# Shaping an antibody against a ferredoxin

The target is a cysteine-rich protein annotated as a ferredoxin. The site spans two loops and their neighboring helices, mixing acidic and basic side chains with an exposed methionine.

Target sequence: MSHENYQSIIETLHECMSTCNHCYDACLKEDNVKMMAQCIRLDRECADICAYLEQALGRGTPFVPELAQVCADICEACGTECKKHDHDHCQKCAEVCFKCAEECKKLAS

The binder is an antibody Fv, numbered sequentially along each chain.

Starting design: VH: QVQLVQSGAEVVKPGASVKVSCKASGYTSTSDMFHWVRQAPGQGLEWIGSIGQELGIPNYAQKFQGRATLTVDTSISTAYMELSRLRSDDTAVYYCTRLYITKEVLKLVWGKGTTVTVSS VL: DIVMTQTPLSLSVTPGQPASISCKSSQSLEDSNGDSFLSWYLQKPGQSPQSLIYKVSNRVSGVPDRFSGSGSGTDFTLKISRVEAEDVGVYYCGQILVVQRTFGSGTKVEIK

Predicted complex (target, then binder):
């Protein structure tokens, strides 16, 4: 029932989680890991909230607006940080995070 | 020994396009991006844009959005910058640069530049 | 974009005398670890720019110790303790904190 309205956002959340986890791992492999520290931290936060929200939507959570707003805020912070960095994996992560944030904002309203 | 080797000088007419290449050698990583910077005669350094090597995601300075096209061929470690609808004020030396990062060193490596002259 | 303001635009220096170049950024160049990503470049006549100093004060290998950098946040200085003939050229500051590279307008150093 309500699960059908979430198919598009669930696909976006899954892509965002996967992209942030890849960016997390790629940042840890950079020669200067210290430069990537904030990106790494936010990648972890973003991947975790996207995974949780996807699962919560599948279970029919009564907390959609609250969870979606938190997810949007974290995705926007992650995208903003990753966009600064001189690496393909960061630029891709930023793109996906901003898309996800926009979709989560719609869900929260 | 890391270096960036650029294509040779170009003379082109107004309204045409030019494509400049930049080949990287000596790098052990492709995680950093190619950057393009130009310098008009007697002027300073102007960033044009950058492109990632694996996914090919470009970034452009607002001034060049819609006129510049950045591409990369990772199989030959070569980046390309194409500038369309050329005007006389596009006459400049076009440099490619890449960030060289180690645990102890962080610097830009510059190509020798490609002179592009826009002349009728 | 991070605007870089460089002064002076030119210096005419007696050989052996010091020179000082100022660079100011429109926003902090510090990352989350407290490192400032301000670099200095020299473009000798007829050449491409070359890196002199990275992260404010670190000399690139082969750069003479008469070159020194200082500053933090938004306010940075390059000093040449004793200018030599080989130091002639245009000096630029630039930031690499973010992928959108920006540079100061340059300071032409010449021998009088």
């Amino acid at each position: 029932m309500s699960h059908e309205n979430y198919q598009s956002i669930i696909e976006t959340l899954h892509e965002c989680m996967s992209t942030c986890n890849h960016c997390y791992d790629a940042c840890l492999k950079e020669d200067n890991v210290k430069m990537m520290a904030q990106c790494i931290r936010l990648d972890r936060e973003c991947a975790d909230i996207c995974a949780y929200l996807e699962q919560a939507l599948g279970r029919g959570t009564p907390f959609v607006p609250e969870l979606a707003q938190v997810c949007a805020d974290i995705c926007e912070a992650c995208g903003t940080e990753c966009k600064k960095h001189d690496h393909d994996h960061c630029q891709k992560c930023a793109e996906v995070c901003f898309k996800c944030a926009e979709e989560c904002k719609k869900l929260a309203s | 020994q890391v270096q960036l080797v650029q294509s040779g000088a170009e003379v082109v007419k107004p309204g045409a396009s030019v494509k400049v290449s930049c080949k990287a050698s000596g790098y052990t990583s492709t995680s950093d991006m190619f950057h393009w910077v130009r310098q008009a005669p007697g002027q300073g350094l102007e960033w044009i844009g950058s492109i990632g090597q694996e996914l090919g995601i470009p970034n452009y300075a607002q001034k060049f959005q819609g006129r510049a096209t950045l591409t990369v061929d990772t199989s030959i470690s070569t980046a390309y910058m194409e500038l369309s609808r050329l005007r006389s004020d596009d006459t400049a030396v076009y440099y490619c640069t890449r960030l060289y990062i180690t645990k102890e060193v962080l610097k830009l490596v510059w190509g020798k530049g490609t002179t592009v002259t826009v002349s009728s | 974009d991070i605007v870089m303001t460089q002064t002076p635009l030119s210096l005419s220096v007696t050989p052996g005398q010091p020179a000082s170049i100022s660079c100011k950024s429109s926003q902090s160049l510090e990352d989350s670890n407290g490192d400032s990503f301000l670099s200095w470049y020299l473009q000798k006549p007829g050449q491409s720019p070359q890196s002199l100093i990275y992260k404010v004060s670190n000399r690139v290998s082969g750069v003479p110790d008469r070159f020194s950098g200082s500053g933090s946040g938004t306010d940075f200085t390059l000093k040449i303790s004793r200018v030599e003939a080989e130091d002639v050229g245009v000096y630029y500051c630039g930031q690499i904190l973010v992928v959108q590279r920006t540079f100061g307008s340059g300071t032409k150093v010449e021998i009088k």

All structures and outcomes here are computed predictions, untested by experiment. Each step mutates the template, meaning the best design so far, and is compared with it.

## The heavy-chain loops

Do heavy-chain G to N at position 52 and L to K at position 99 make a better binder? No, the prediction is far poorer. G52 in CDR-H2 grazes the target's D88, and L99 in CDR-H3 grazes its D86. Lysine might seem a natural partner for aspartate, but the variant has no reliable placement on the target, so neither mutation can be singled out.

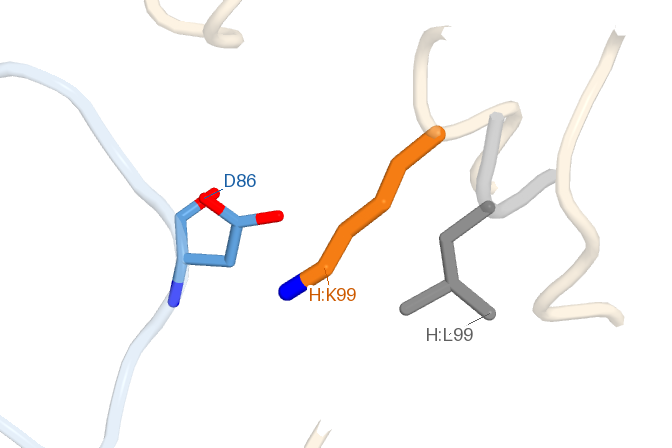
Heavy-chain L to K at position 99 beside target D86, with the old side chain gray, the new one orange and target residues blue. Here and below, any dashes link polar atoms that lie close in one sampled model; a bond that most other predictions lack is treated as absent in the text.

Is affinity enhanced by heavy-chain D to Y at position 32, G to P at 52 and I to M at 57? No, predicted affinity falls sharply. In the template, D32 of CDR-H1 sits near the like-charged target D86, and I57 rests against target Q91 and K92. The model cannot settle on a complex for the variant. Proline may distort CDR-H2 by restricting a backbone that glycine leaves free.

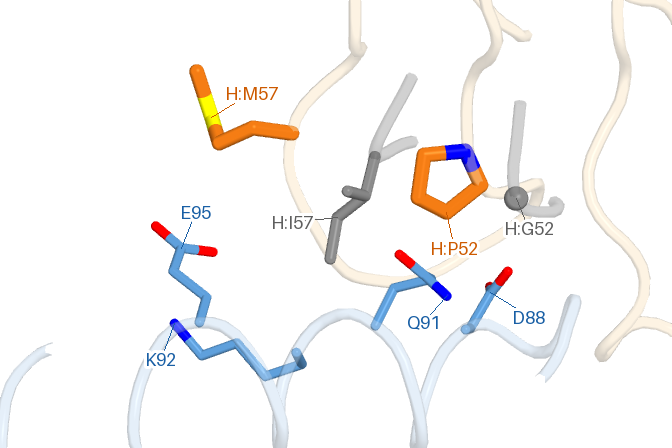
Heavy-chain I to M at position 57 and G to P at 52, with target D88, Q91, K92 and E95.

With heavy-chain G to D at position 52, L to F at 55 and I to V at 101, does the antibody hold on as well? No, its modelled hold is much weaker. L55 lies against target D88 and K92, while I101 skims target D31 and N32. The new arrangement is again uncertain. Every variant replacing G52 has fared badly, suggesting little room there, though other mutations always came along.

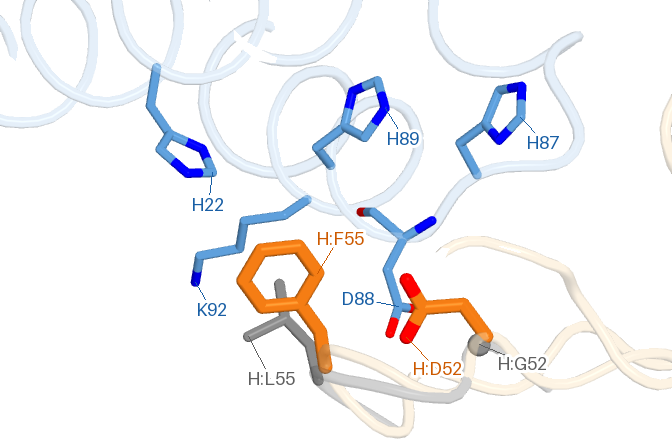
Heavy-chain L to F at position 55 and G to D at 52, overlaid on the earlier pose near target D88 and K92.

Do heavy-chain K to R at position 103 and L to R at 106 give a better binder? No, a poorer one is predicted. In CDR-H3, K103 brushes target D31 and L106 leans on target M35. No dependable pose emerges, but a charged arginine is plausibly a poor substitute for leucine against methionine.

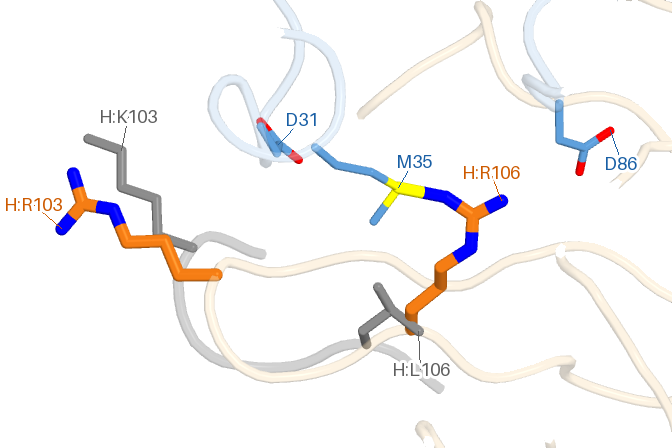
Heavy-chain L to R at position 106 and K to R at 103, with target D31, M35 and D86.

## The rim of the interface

Does affinity rise with heavy-chain K to Y at position 107 and light-chain V to F at position 60? Yes, predicted affinity is enhanced, and this becomes the template. Neither position, in CDR-H3 and CDR-L2 respectively, touches the target consistently before or after. The aromatic rings might support the loops, but the contacts don't explain the gain.

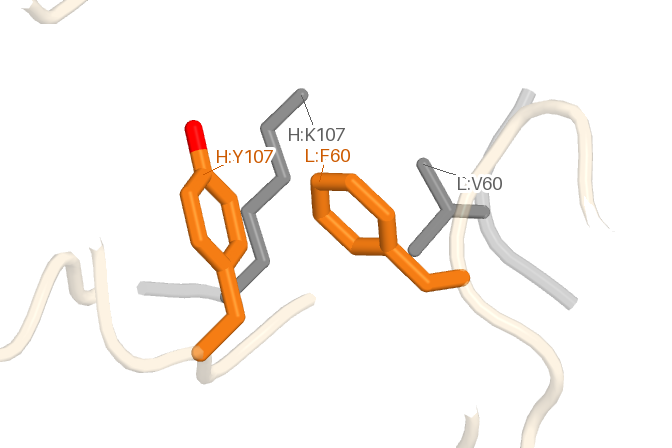
Heavy-chain K to Y at position 107 and light-chain V to F at 60, with no target residue close enough to draw.

Does the hold survive heavy-chain L to Y at position 55 and L to I at 106, plus light-chain L to F at position 97? Yes, it is predicted to improve, and all three mutations carry forward. Heavy-chain Y55 keeps leucine's backbone hydrogen bond to target D88 and its packing on D88 and K92. Heavy-chain I106 still meets target M35, and light-chain position 97 still only grazes target K84. Elsewhere, heavy-chain K103 settles against target D31, while light-chain S32 loses its packing on target Q38. The new shapes may simply fit better, though no single mutation can claim the credit.

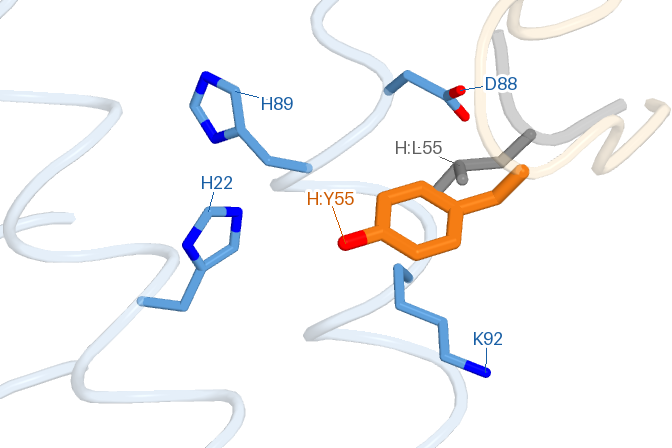
Heavy-chain L to Y at position 55, with target H22, D88, H89 and K92.

## Around the target's D86 and D88

Is the binder better with heavy-chain L to Y at position 99 and light-chain V to A at position 99? No, it is computed to be far poorer. The tyrosine contacts target D86, as leucine now does in the template. The alanine, in CDR-L3, keeps a backbone hydrogen bond to target K84 but trades contact with H85 for D86. Heavy-chain M33 loses its backbone hydrogen bond to target D86, hinting that the loop sits differently.

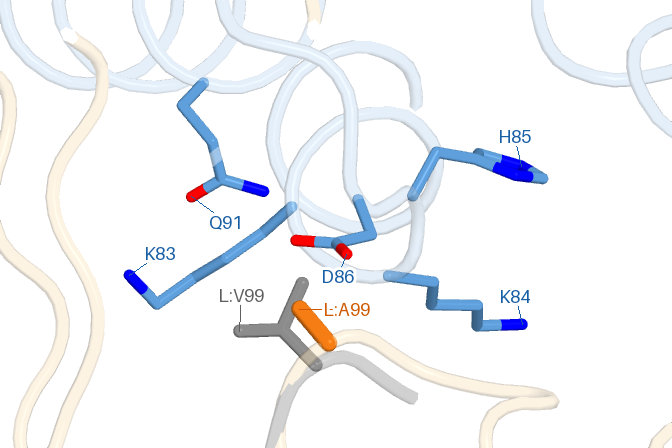
Light-chain V to A at position 99, with target K84, H85 and D86.

Do heavy-chain S to G at position 31 and E to L at 54 enhance affinity? No, predicted affinity is diminished. Leucine replaces a like-charge pairing with target D88 by packing against it, which looks helpful. But glycine lacks the serine hydroxyl that hydrogen bonds to target E30 and H87, and the backbone bond from heavy-chain M33 also goes. Those losses may outweigh the relief.

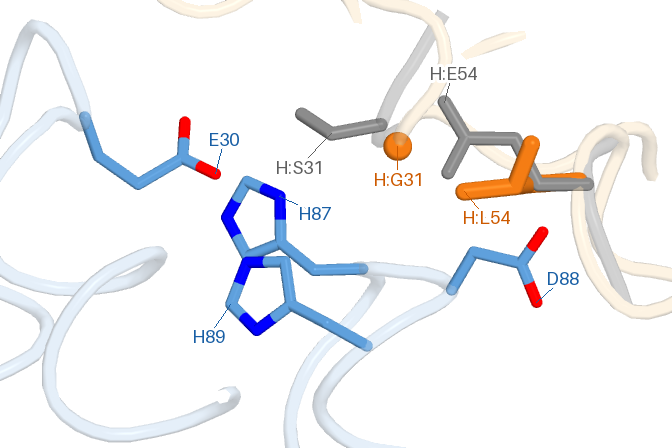
Heavy-chain S to G at position 31 and E to L at 54, with target E30, H87 and D88.

Does the antibody hold on as well with heavy-chain L to R at position 99 and light-chain F to D at position 97? No, the model has it holding far less well. The arginine gains a salt bridge to target D86 and hydrogen bonds to the D86 backbone and H87, while the aspartate only skims the target. Yet heavy-chain M33 again loses its backbone bond. Lysine, tyrosine and arginine all reach farther than leucine, so crowding at heavy-chain position 99 is a possible common cause.

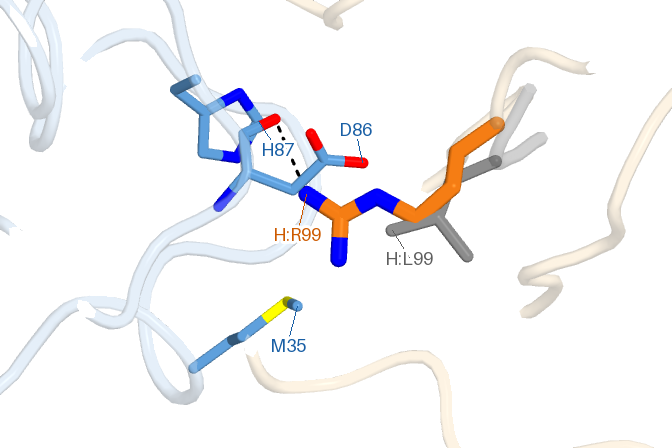
Heavy-chain L to R at position 99, with target M35, D86 and H87.

## The flanks of the site

Do heavy-chain I to K at position 57 and light-chain S to D at position 32 improve the binder? No, the prediction is poorer. The lysine forms a salt bridge with target E95 but gives up isoleucine's packing on K92. In CDR-L1, a serine that brushed target Q38 becomes an aspartate near target E81, where repulsion could add to the cost.

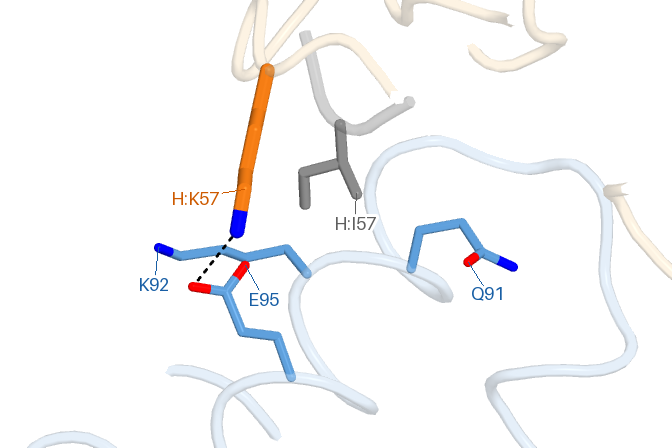
Heavy-chain I to K at position 57, with target Q91, K92 and E95.

Is affinity higher with heavy-chain S to R at position 31 and K to R at 103? No, it is predicted to be much lower. R31 makes a salt bridge with target E30 and touches H89, but serine's hydrogen bond to H87 is gone. R103 loses lysine's packing on target D31, and the heavy-chain M33 backbone bond breaks. With glycine's result, this suggests position 31 suits a small polar side chain.

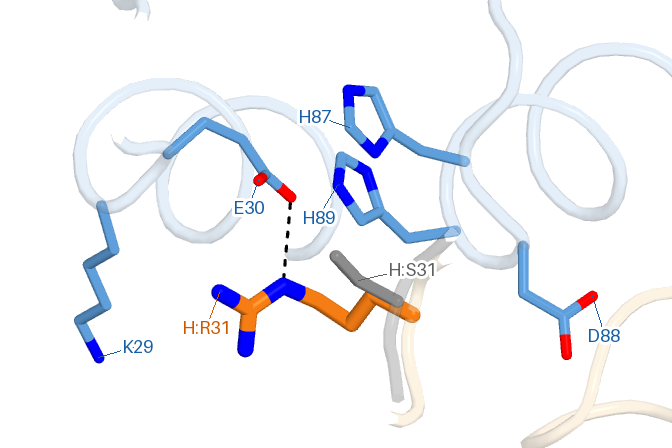
Heavy-chain S to R at position 31, with target E30, H87, D88 and H89.

Does the hold persist with light-chain D to I at position 31 and V to E at 99? No, the computed hold is far weaker. The isoleucine packs against target M35, which aspartate hardly reached. The glutamate, despite nearby lysines, loses valine's backbone bond to target K84 and its contact with H85. Light-chain N33 also releases the backbone of target K34. Since alanine lost the H85 contact too, valine's shape may matter at position 99.

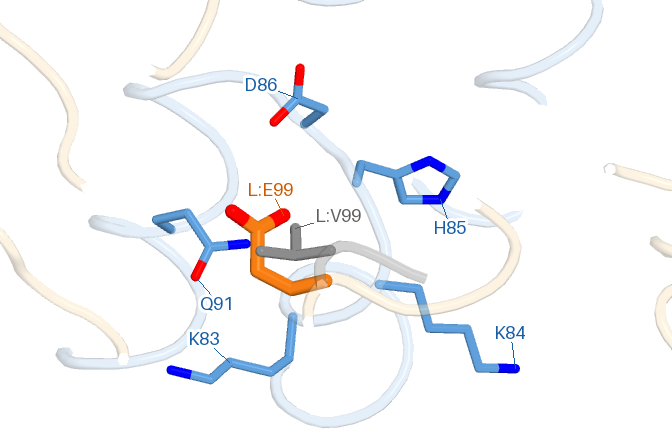
Light-chain V to E at position 99, with target K83, K84, H85 and D86.

## The target's K34 and M35, and across the site

Do light-chain D to N at position 35 and F to M at 37 yield a better binder? No, a poorer one is expected. These CDR-L1 residues supply a salt bridge to target K34 and a ring against target M35. Neutral asparagine cannot form that bridge, and neither replacement keeps a stable contact. Heavy-chain I101 shifts onto target M35, apparently without compensating.

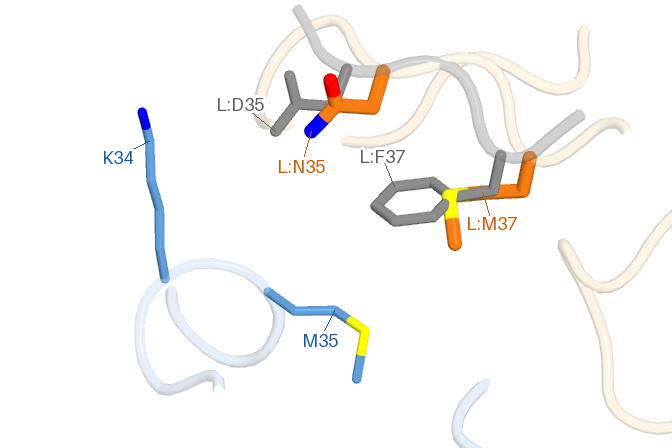
Light-chain F to M at position 37 and D to N at 35, with target K34 and M35.

Is affinity enhanced by heavy-chain D to N at position 32, with light-chain S to T at position 36 and F to L at 37? No, modelled affinity drops. The asparagine turns a like-charge pairing with target D86 into hydrogen bonds, and position 36 stays clear of the target. Leucine, however, loses target M35 just as methionine did, so the missing ring is a plausible cause.

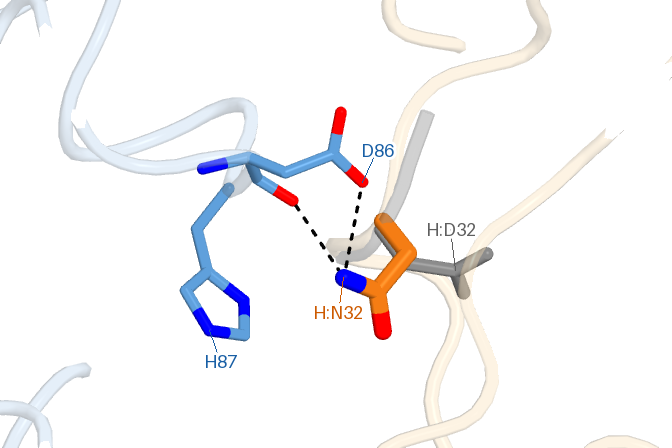
Heavy-chain D to N at position 32, with target D86 and H87.

Does the antibody hold on as well with heavy-chain M to K at position 33 and H to G at 35? No, its predicted hold is much poorer. In the template, both CDR-H1 residues hydrogen bond to target D86, and M33 also packs against D86 and Q91. The variant's position on the target is unresolved, consistent with dismantling a central anchor.

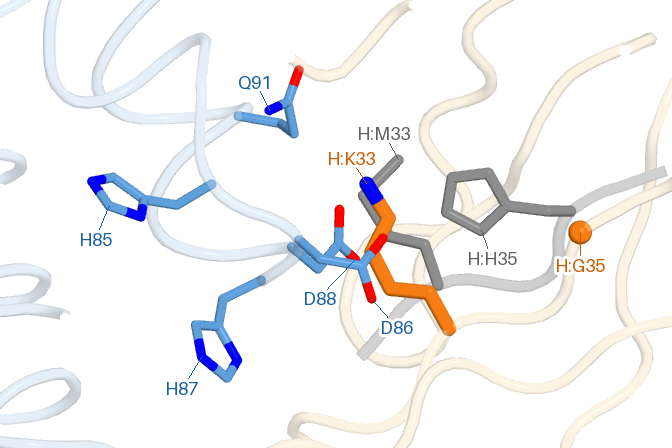
Heavy-chain M to K at position 33 and H to G at 35, overlaid on the earlier pose near target D86 and Q91.

Do heavy-chain I to R at position 57 and light-chain V to L at position 98 make a better binder? No, it comes out poorer in the prediction. The arginine bridges to target E95 while keeping K92, and the leucine touches target K84 as valine did. But heavy-chain N59 loses its hydrogen bond to target Q91, and heavy-chain M33 its bond to D86. As with lysine, reaching E95 may unsettle the neighboring contacts.

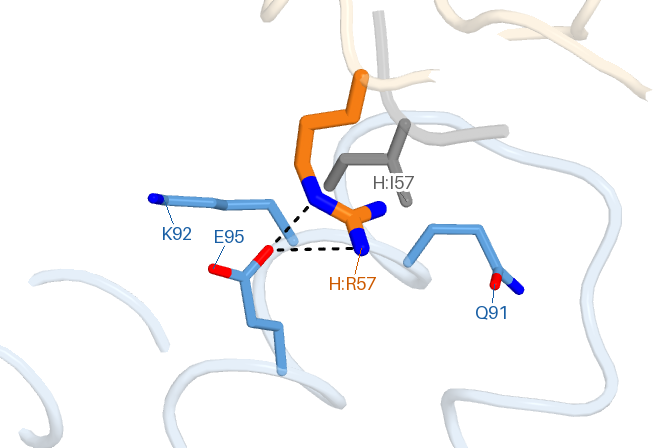
Heavy-chain I to R at position 57, with target Q91, K92 and E95.

## What this target wants

The best design comes from the sixth step, carrying heavy-chain Y55, I106 and Y107 with light-chain F60 and F97. It is predicted to bind far better than the start, with moderate confidence in its interface.

Final design: VH: QVQLVQSGAEVVKPGASVKVSCKASGYTSTSDMFHWVRQAPGQGLEWIGSIGQEYGIPNYAQKFQGRATLTVDTSISTAYMELSRLRSDDTAVYYCTRLYITKEVIYLVWGKGTTVTVSS VL: DIVMTQTPLSLSVTPGQPASISCKSSQSLEDSNGDSFLSWYLQKPGQSPQSLIYKVSNRFSGVPDRFSGSGSGTDFTLKISRVEAEDVGVYYCGQIFVVQRTFGSGTKVEIK

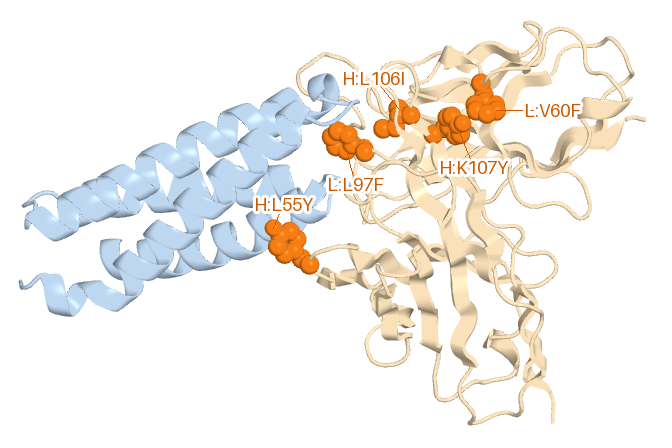
The final complex, with the target pale blue, the binder pale orange and side chains that differ from the start as orange spheres.

The predictions favor keeping target D86 surrounded by heavy-chain M33 and H35 as hydrogen-bond partners, a compact hydrophobic heavy-chain L99, and positively charged light-chain R101. Beside target D88 and K92, they favor heavy-chain G52, aromatic Y55 and aliphatic I57, with small polar S31 reaching target E30 and H87.

Target M35 appears to want nonpolar partners, light-chain F37 and heavy-chain I106. Target K34 pairs with acidic light-chain D35, and light-chain V99 fits against target K84 and H85.

The predictions argue against adding long charged side chains merely to gain salt bridges, especially when the heavy-chain M33 backbone bond is lost. Because mutations always came in groups, these preferences remain inferences.